A binder for this site, on an HTH ArsR-type domain-containing protein from Pseudomonadota, has to reconcile different kinds of chemistry. Helical stretches joined by a short loop present hydrophobic and charged side chains close together. Covering the former is generally favorable, whereas covering the latter strips away water that polar partners must replace.

The target sequence is: MFFLRSLAEQVRRLEKKVEREKLVLASLPELSLQIVEMVRERGRTTMSEIVQVTGANRNTIKHHLRNLVERGHLGQQGSGRGVWYEMR

The starting binder, a 118-residue nanobody (VHH), is: EVQLVESGGGLVQAGGSLRLSCAASGSYFMTGRMRWYRQAPGKQRELVASINAVGETYYVDSVKGRFTISRDNAENTLYLQMNSLKPEDTAVYYCWDLMLDGDFKAYWGQGTQVTVSS

Here is the predicted structure of the unmutated complex.
């Protein structure tokens, strides 16, 4: 019983992961996708790093980061000037 | 096998307009993220514009305000309207589509030449 439940849970997790990847690849705005890919590559990132890499203005990046956090793609850590973003 | 076919390229004077089209062969229906890329002689291929599955668009700075990406789901066709063309827009333009079935593979078109004369 435990083995069959564990396998079923692993299948469900994979299905959720596949659906999330479809959302990322298909539906995110292009700048949001760039940010997610930065975080995936680096483990975490900050506003300053996103500005440097993307060239986008801070207000535009804030909009994308807010949506990414609200939709569960990223987690926000720290506060003030020490804020960073990581995969959720 | 899926093939993307671009059309609408050609020779145009600076300040002119062209509309590029991209259609998929067979029964493949383009529903994901789509992009236009271009490659000038001796340069790397670069992103020009994209449209995601919910219709949000993105443009590189050099084409903002001049180019418009769109798609027609009923015709299964991606478009790039290019206005106020400049000689530096001269390139081979490629359609790109992300296939959401199976392996999430991206497909490239064969390219269409755009030449803008001064």
């Amino acid at each position: 019983m435990f083995f069959l439940r564990s396998l079923a849970e692993q299948v469900r997790r994979l299905e959720k992961k596949v659906e999330r990847e479809k959302l990322v690849l298909a539906s995110l705005p292009e700048l949001s996708l760039q940010i997610v890919e930065m975080v995936r590559e680096r483990g975490r990132t900050t506003m300053s790093e996103i500005v440097q890499v993307t060239g986008a203005n801070r207000n535009t990046i804030k909009h994308h980061l807010r949506n990414l956090v609200e939709r569960g793609h990223l987690g926000q850590q720290g506060s003030g000037r020490g804020v960073w973003y990581e995969m959720r | 096998e899926v093939q993307l076919v671009e059309s609408g390229g050609g020779l145009v004077q600076a300040g002119g307009s062209l509309r590029l089209s991209c259609a998929a062969s067979g029964s493949y229906f383009m529903t994901g993220r789509m992009r236009w890329y271009r490659q000038a002689p001796g340069k790397q291929r670069e992103l020009v514009a994209s449209i995601n599955a919910v219709g949000e668009t993105y443009y590189v700075d050099s084409v903002k305000g001049r180019f418009t990406i769109s798609r027609d789901n009923a015709e299964n066709t991606l478009y790039l309207q290019m206005n106020s063309l400049k000689p530096e827009d001269t390139a081979v333009y490629y359609c790109w589509d992300l296939m959401l079935d199976g392996d999430f593979k991206a497909y490239w078109g064969q390219g269409t030449q755009v030449t803008v004369s001064s």

Residues are numbered sequentially along each chain, not by an antibody scheme. Every structure and binding effect described here comes from computation rather than measurement. Each round alters the parent sequence, meaning the best design up to that point, and is compared with it.

## Round 1: F104L

The binder's Phe104, in CDR3, rests against the target's Lys22 and Leu25. Replacing it with leucine is predicted to boost binding, and F104L enters the parent sequence. Leu104 touches the same residues, so the contacts do not explain the gain, although a smaller aliphatic group may fit the helix surface more comfortably.

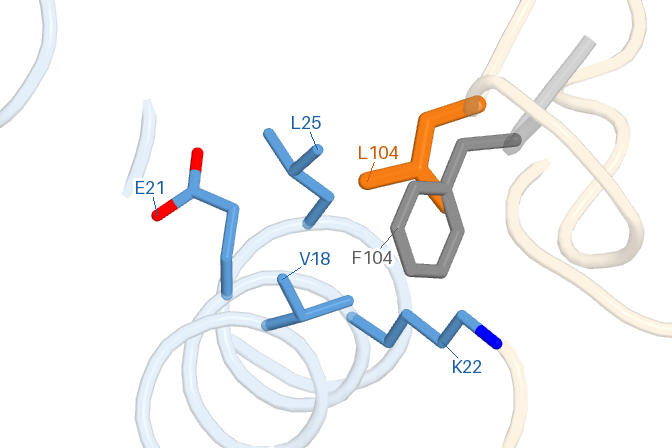
F104L near the target's Lys22 and Leu25, with the old side chain in gray, the new one in orange and target residues in blue. Throughout, dashed lines are the polar contacts of just the one model drawn; the text follows the consensus of the predictions, so the two can differ.

## Round 2: N52P

Asn52, in CDR2, hydrogen-bonds to the backbone of the target's Ser27 and Leu28 and lies against Ser27. With proline here, the design is far less likely to bind, by the model, and is dropped. No reliable complex emerges. Proline cannot donate hydrogen bonds and constrains the backbone, either of which could unseat CDR2.

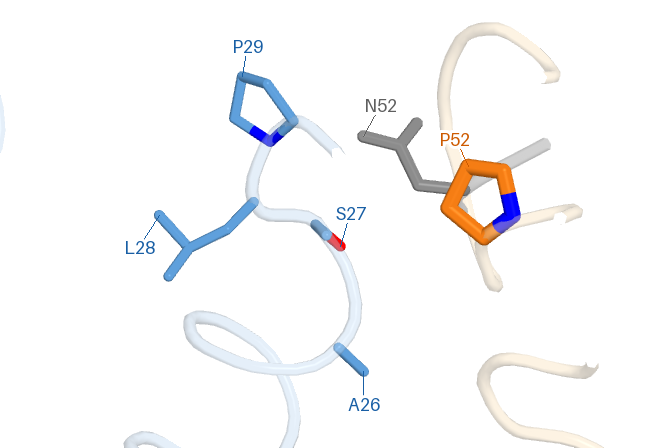
N52P beside the target's Ala26, Ser27, Leu28 and Pro29.

## Round 3: E56S

Glu56, also in CDR2, only grazes the target's Ser27 and Pro29. Serine in its place is predicted to be harmless but no improvement, so glutamate stays. Ser56 still brushes Pro29, and the charge at this peripheral position seems to matter little.

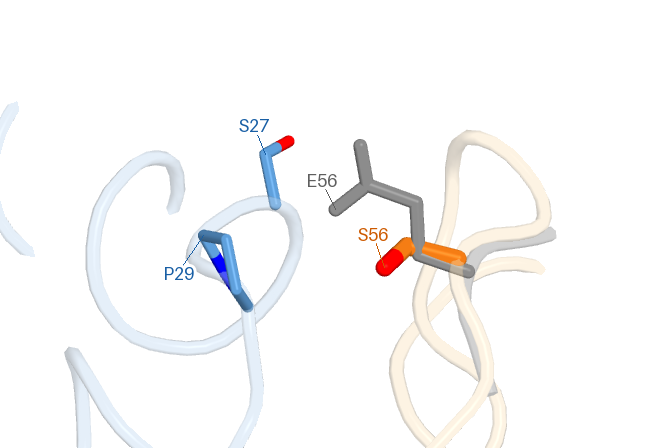
E56S with the target's Ser27 and Pro29.

## Round 4: A53D, L100Y and L104K

In CDR2, Ala53 sits against the target's Ala26 and shares a backbone hydrogen bond with it. In CDR3, Leu100 also touches Ala26, while Leu104 meets the target's Lys22 and Leu25. Together the substitutions are predicted to be severely harmful, and none is kept. The model cannot place the variant with confidence. Adding charge or bulk at these nonpolar contacts is a plausible cause, but no single change can be blamed.

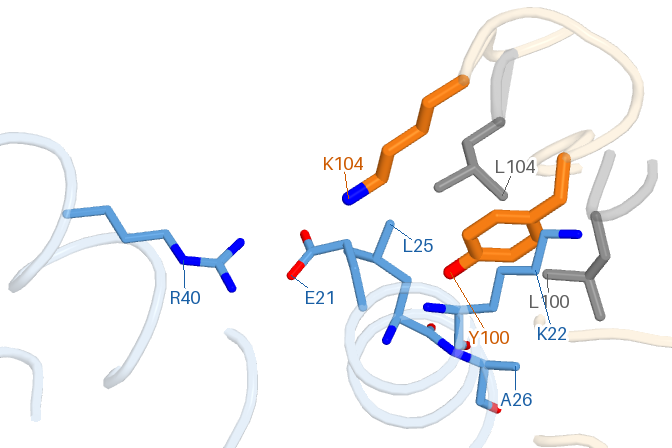
L104K and L100Y, overlaid on the parent's pose near the target's Lys22, Leu25 and Ala26.

## Round 5: S50R, L98V and L100M

Ser50 of CDR2 hydrogen-bonds to the target's Glu30, while Leu98 and Leu100 of CDR3 contact the target's Leu25 and Ala26, respectively. The combination underperforms badly in silico and is discarded. It yields no dependable structure to inspect. S50R is the most drastic change chemically, though this round cannot separate its effect from the others.

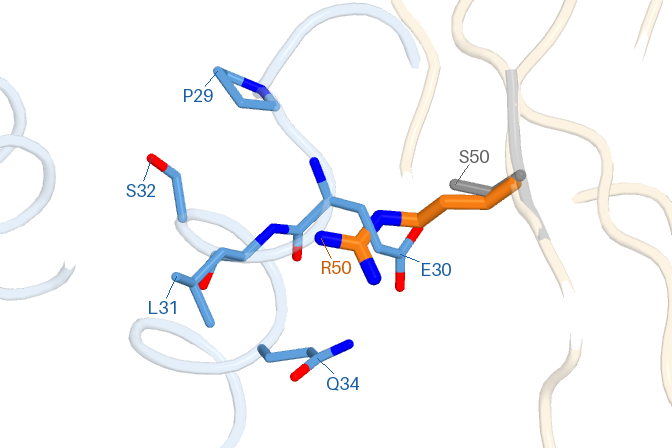
S50R, superimposed on the parent's pose by the target's Pro29, Glu30 and Gln34.

## Round 6: S50R

Arginine now replaces Ser50, the hydrogen-bond partner of the target's Glu30, without other changes. This is predicted to diminish binding sharply, and serine remains. The binding geometry is again unresolved, so S50R would suffice to explain round 5. Although arginine complements glutamate in charge, it probably lacks room, since the binder's Arg33, Arg35, Leu47 and Tyr58 already surround Glu30.

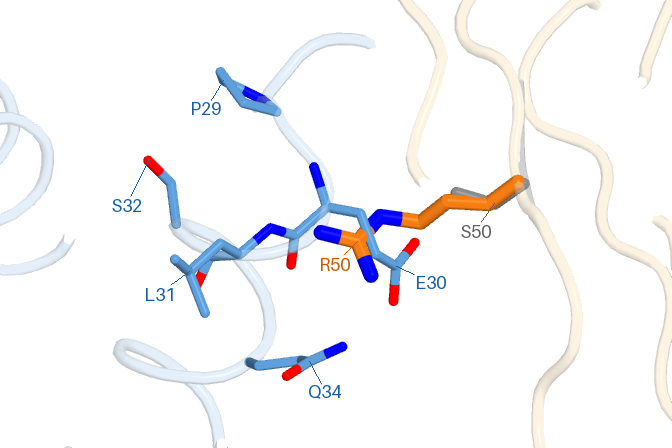
S50R alone, placed on the parent's pose near the target's Glu30 and Leu31.

## Round 7: L104E

Glutamate replaces the binder's Leu104, which lies on the target's Lys22 and Leu25. The variant is less likely to bind, by the model, and leucine is retained. Glu104 forms no lasting contact with the target, not even a salt bridge to Lys22. Since phenylalanine and leucine both settle here, the patch appears to suit a hydrophobic group better than a carboxylate.

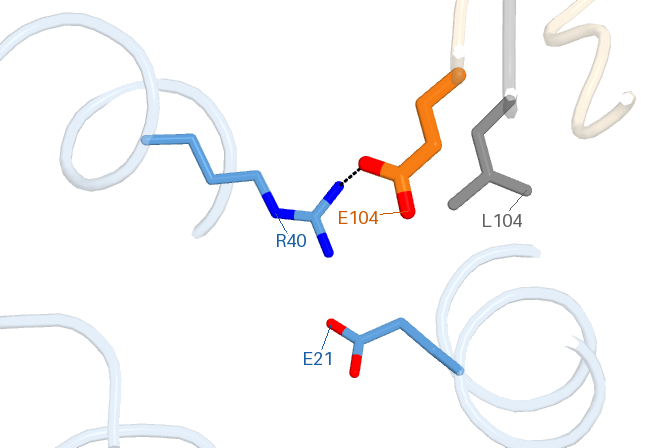
L104E with the target's Glu21 and Arg40, the old binder being laid onto the new pose.

## Round 8: R33Y

The binder's Arg33, in CDR1, forms a salt bridge with the target's Glu30, hydrogen-bonds to the backbone of Leu25 and Leu28, and touches the target's Leu33. The tyrosine variant outperforms in silico and becomes the parent sequence.

Tyr33 lies against the target's Ala26 and Leu33, with hydrogen bonds to Glu30 and to the backbone of Leu28 and Glu30. Elsewhere, the binder's Arg35 gains a salt bridge to the target's Glu37, its Gly102 makes a backbone hydrogen bond to the target's Arg40, and its Leu104 leaves the target's Lys22 and gains Val36. The ring probably covers the nonpolar surface better than arginine does, though the wider rearrangement may also contribute.

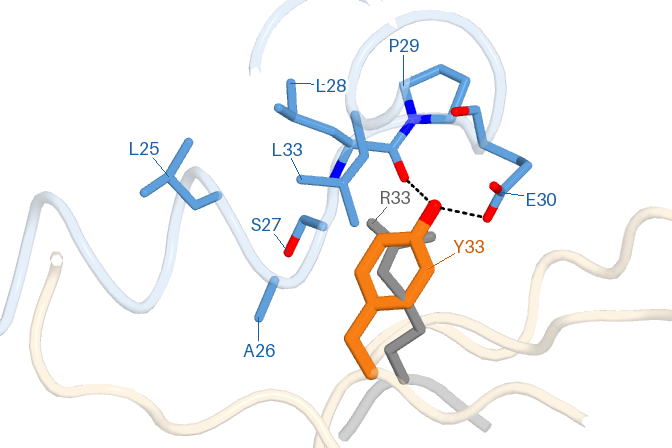
R33Y among the target's Leu25, Ala26, Leu28, Glu30 and Leu33.

## Round 9: G102L

Gly102, in CDR3, reaches the target's Arg40 through a backbone hydrogen bond. Leucine here is predicted to leave binding essentially unchanged and is not adopted. Leu102 preserves the bond, as is reasonable for an interaction that needs no particular side chain.

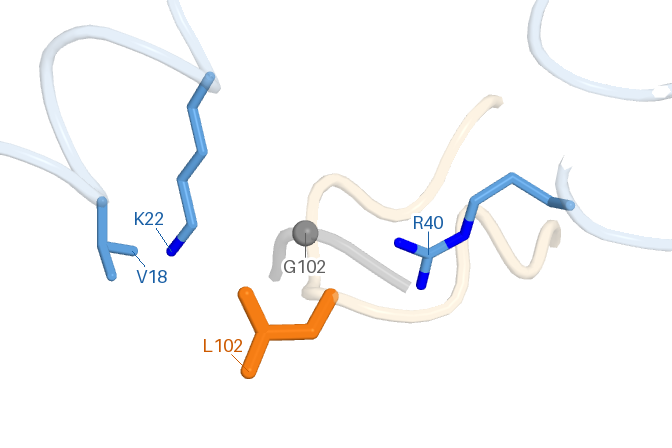
G102L near the target's Val18, Lys22 and Arg40.

## Round 10: Y33F, G102L and A106R

The binder's Tyr33 covers the target's Ala26 and Leu33 and hydrogen-bonds to Leu28 and Glu30. In CDR3, Gly102 bonds to the target's Arg40, and Ala106 has no persistent contact. The set is predicted to be helpful, and all three substitutions pass into the parent sequence.

Phe33 gives up the hydrogen bonds and nestles against the target's Ala26, Pro29, Glu30 and Leu33. Leu102 now rests on the target's Lys22, while Arg106 still makes no steady contact. The binder's Leu98 gains the target's Leu25, Ala26 and Leu33, whereas its Leu100 loses Lys22 and its Leu104 loses Val36. A more continuous hydrophobic core may explain the gain. G102L is neutral alone, but the credit within this combination cannot be assigned.

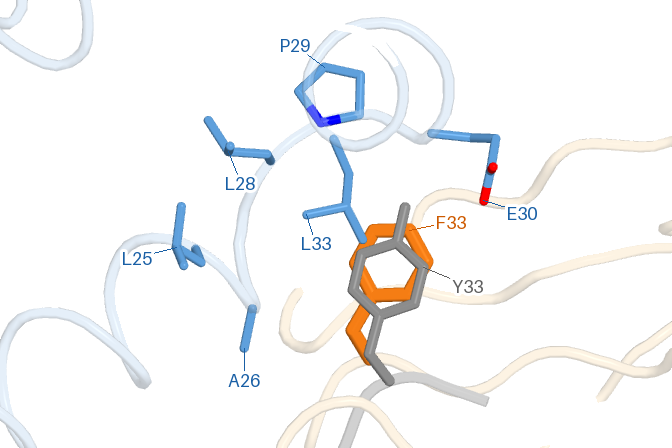
Y33F against the target's Ala26, Pro29, Glu30 and Leu33.

## Round 11: L98I

The binder's Leu98 spans the target's Leu25, Ala26 and Leu33. Its isomer isoleucine performs about equally in silico, so leucine stays. Ile98 keeps both target leucines but loses Ala26. Nearby, the binder's Met99 picks up the target's Glu19, and its Asp103 loses a salt bridge to the target's Lys22. The patch seems to accept either branching pattern.

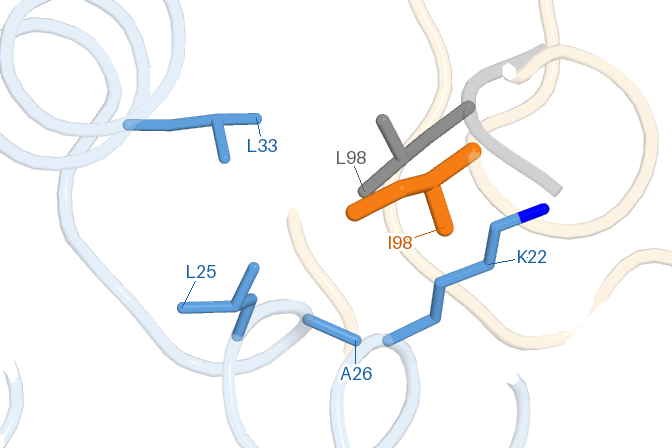
L98I with the target's Leu25, Ala26 and Leu33.

## Round 12: F33H

Histidine replaces the binder's Phe33, which contacts the target's Ala26, Pro29, Glu30 and Leu33. The design is about as likely to bind, by the model, and phenylalanine is kept. His33 loses Pro29 but adds a hydrogen bond to Glu30, against which the binder's Arg35 now also packs. The polar gain may offset the smaller nonpolar surface, suggesting that a flat ring is the useful common feature.

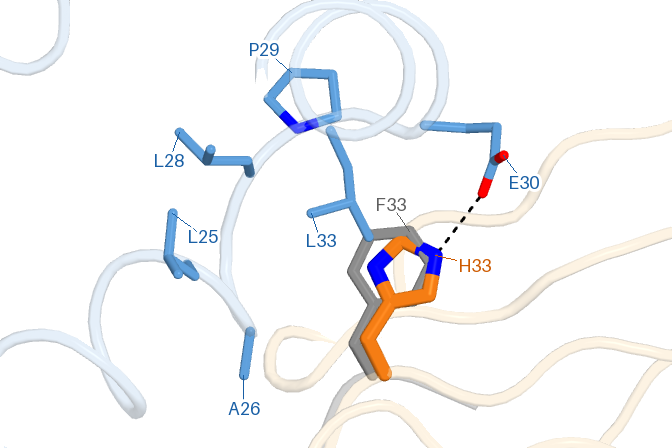
F33H beside the target's Ala26, Pro29, Glu30 and Leu33.

## Round 13: R35T

The binder's Arg35, in CDR1, forms salt bridges with the target's Glu30 and Glu37. Threonine at this position is predicted to be very harmful and is rejected. No convincing binding mode remains. Short and uncharged, threonine presumably leaves these carboxylates without a counter-charge.

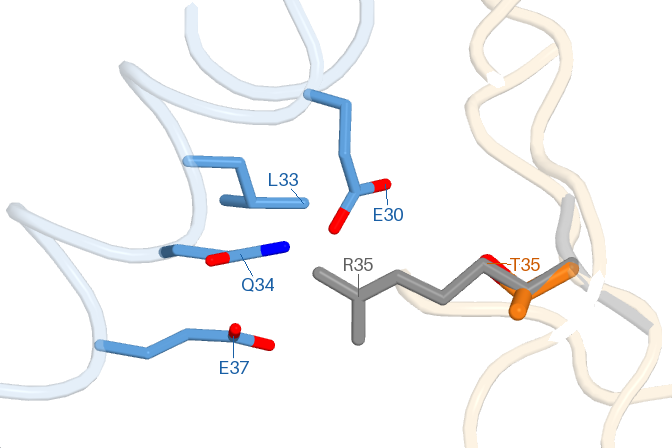
R35T, overlaid on the parent's pose with the target's Glu30, Leu33 and Glu37.

## Round 14: A53N, V54Y and L102E

The binder's Ala53 touches and backbone-bonds to the target's Ala26, its Val54 skims the target's Ser27, and its Leu102 leans on the target's Lys22. These substitutions are predicted to diminish binding greatly, leaving the parent sequence as it is. The modelled complex is too uncertain to interpret. As in round 4, Ala53 is enlarged, which hints at tight space there, but neither round isolates that change.

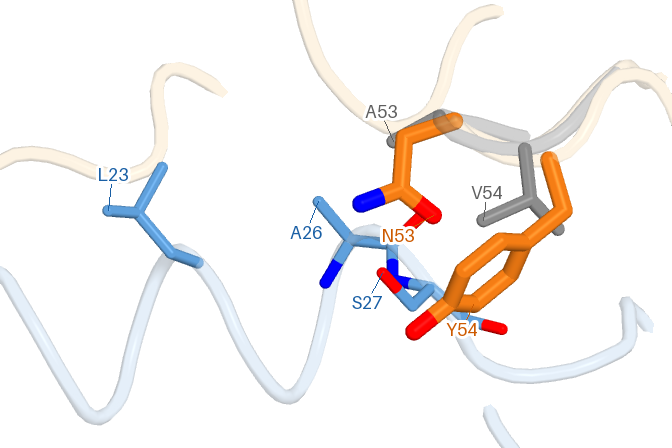
A53N and V54Y, set on the parent's pose by the target's Leu23, Ala26 and Ser27.

## Round 15: R35Y

Tyrosine takes the place of the binder's Arg35, the ionic partner of the target's Glu30 and Glu37. The variant underperforms by a wide margin in silico, and arginine stays. No trustworthy arrangement is found. Since neither a small nor a large hydroxyl-bearing residue can stand in, positive charge with long reach is probably what this position supplies.

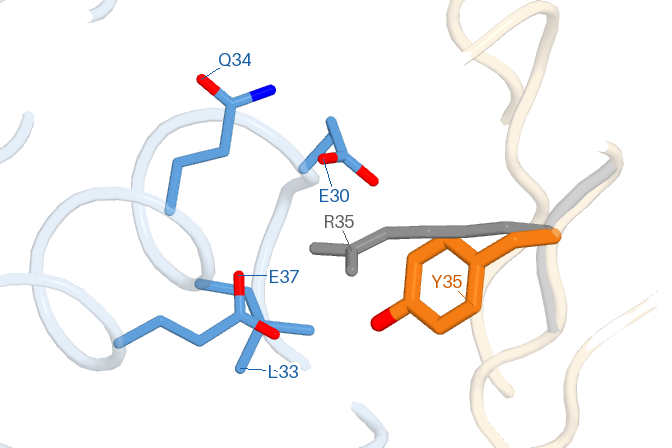
R35Y, laid onto the parent's pose facing the target's Glu30, Gln34 and Glu37.

## Round 16: Y58F

Tyr58 of CDR2 lies against the target's Glu30. Removing its hydroxyl is predicted to be harmless, without a benefit that would change the parent sequence. Phe58 makes the same contact, so the hydroxyl appears dispensable.

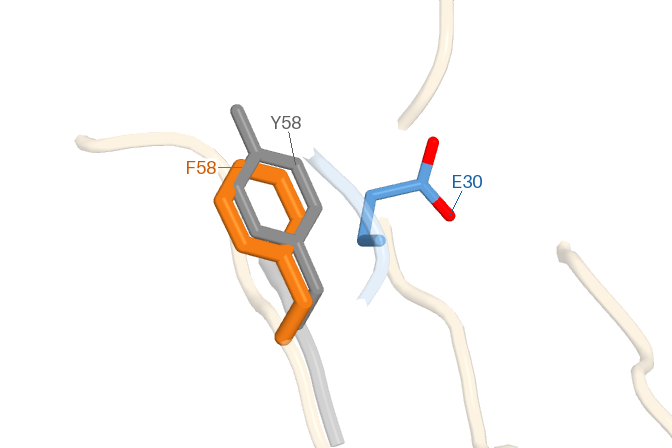
Y58F next to the target's Glu30.

## Round 17: Y58H

The binder's Tyr58, resting on the target's Glu30, is here exchanged for histidine. Predicted binding neither rises nor falls appreciably, and tyrosine is retained. His58 also covers Glu30, suggesting that rings of differing size and polarity serve equally well.

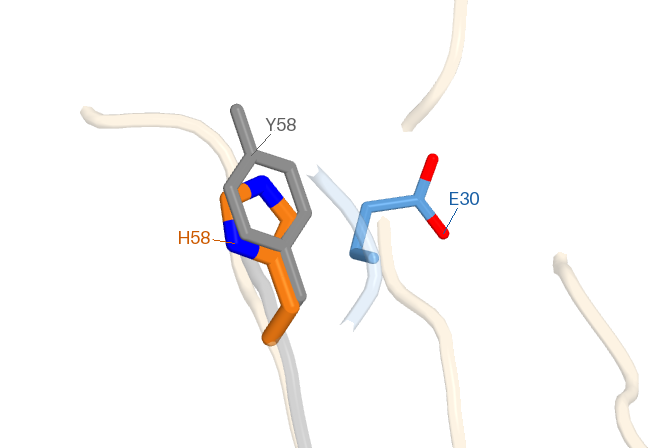
Y58H alongside the target's Glu30.

## Round 18: S50G, N52I and E56S

In CDR2, Ser50 hydrogen-bonds to the target's Glu30, Asn52 bonds to the backbone of the target's Ser27 and Leu28, and Glu56 lightly touches Ser27 and Pro29. The triple variant is much less likely to bind, by the model, and is set aside. Its position on the target is undetermined. Because E56S is neutral in an earlier parent, suspicion falls on S50G, N52I or both, each of which removes a hydrogen-bonding side chain.

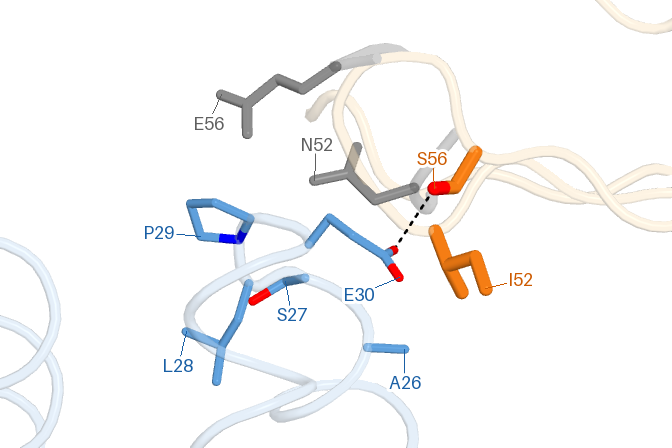
N52I and E56S near the target's Ser27, Leu28, Pro29 and Glu30.

## What the predictions favor

The best design is that of round 10, which differs from the start by R33F, G102L, F104L and A106R. It far outperforms the starting nanobody in silico, and its interface is modelled with confidence.

Its sequence is: EVQLVESGGGLVQAGGSLRLSCAASGSYFMTGFMRWYRQAPGKQRELVASINAVGETYYVDSVKGRFTISRDNAENTLYLQMNSLKPEDTAVYYCWDLMLDLDLKRYWGQGTQVTVSS

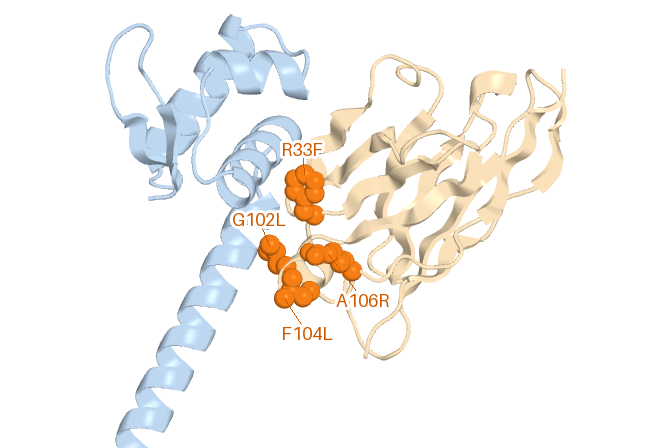
The final complex, with the target in pale blue, the binder in pale orange and side chains that differ from the start as orange spheres.

The predictions favor a hydrophobic center bordered by well-placed polar groups. Over the target's Leu25, Ala26, Pro29 and Leu33, the binder does best with a ring at position 33, supported by leucine or isoleucine at 98. The target's Glu30 and Glu37 call for arginine at binder position 35, with a small serine at 50 and a ring at 58 beside Glu30. The target's backbone from Ala26 to Leu28 is held by the binder's Asn52 and Ala53. At the edge, the binder's Met99, Leu102 and Asp103 meet the target's Lys22, though their individual worth is unestablished. Leucine is the preferred residue of those tried at binder position 104, despite lacking a steady contact in the final model, and position 56 appears permissive.

The changes to avoid in the binder are neutral replacements for Arg35, arginine at 50, proline at 52 and glutamate at 104. Enlarging Ala53, or stripping the hydrogen-bonding groups from Ser50 and Asn52, also looks risky in the predictions, although that evidence comes from combined substitutions.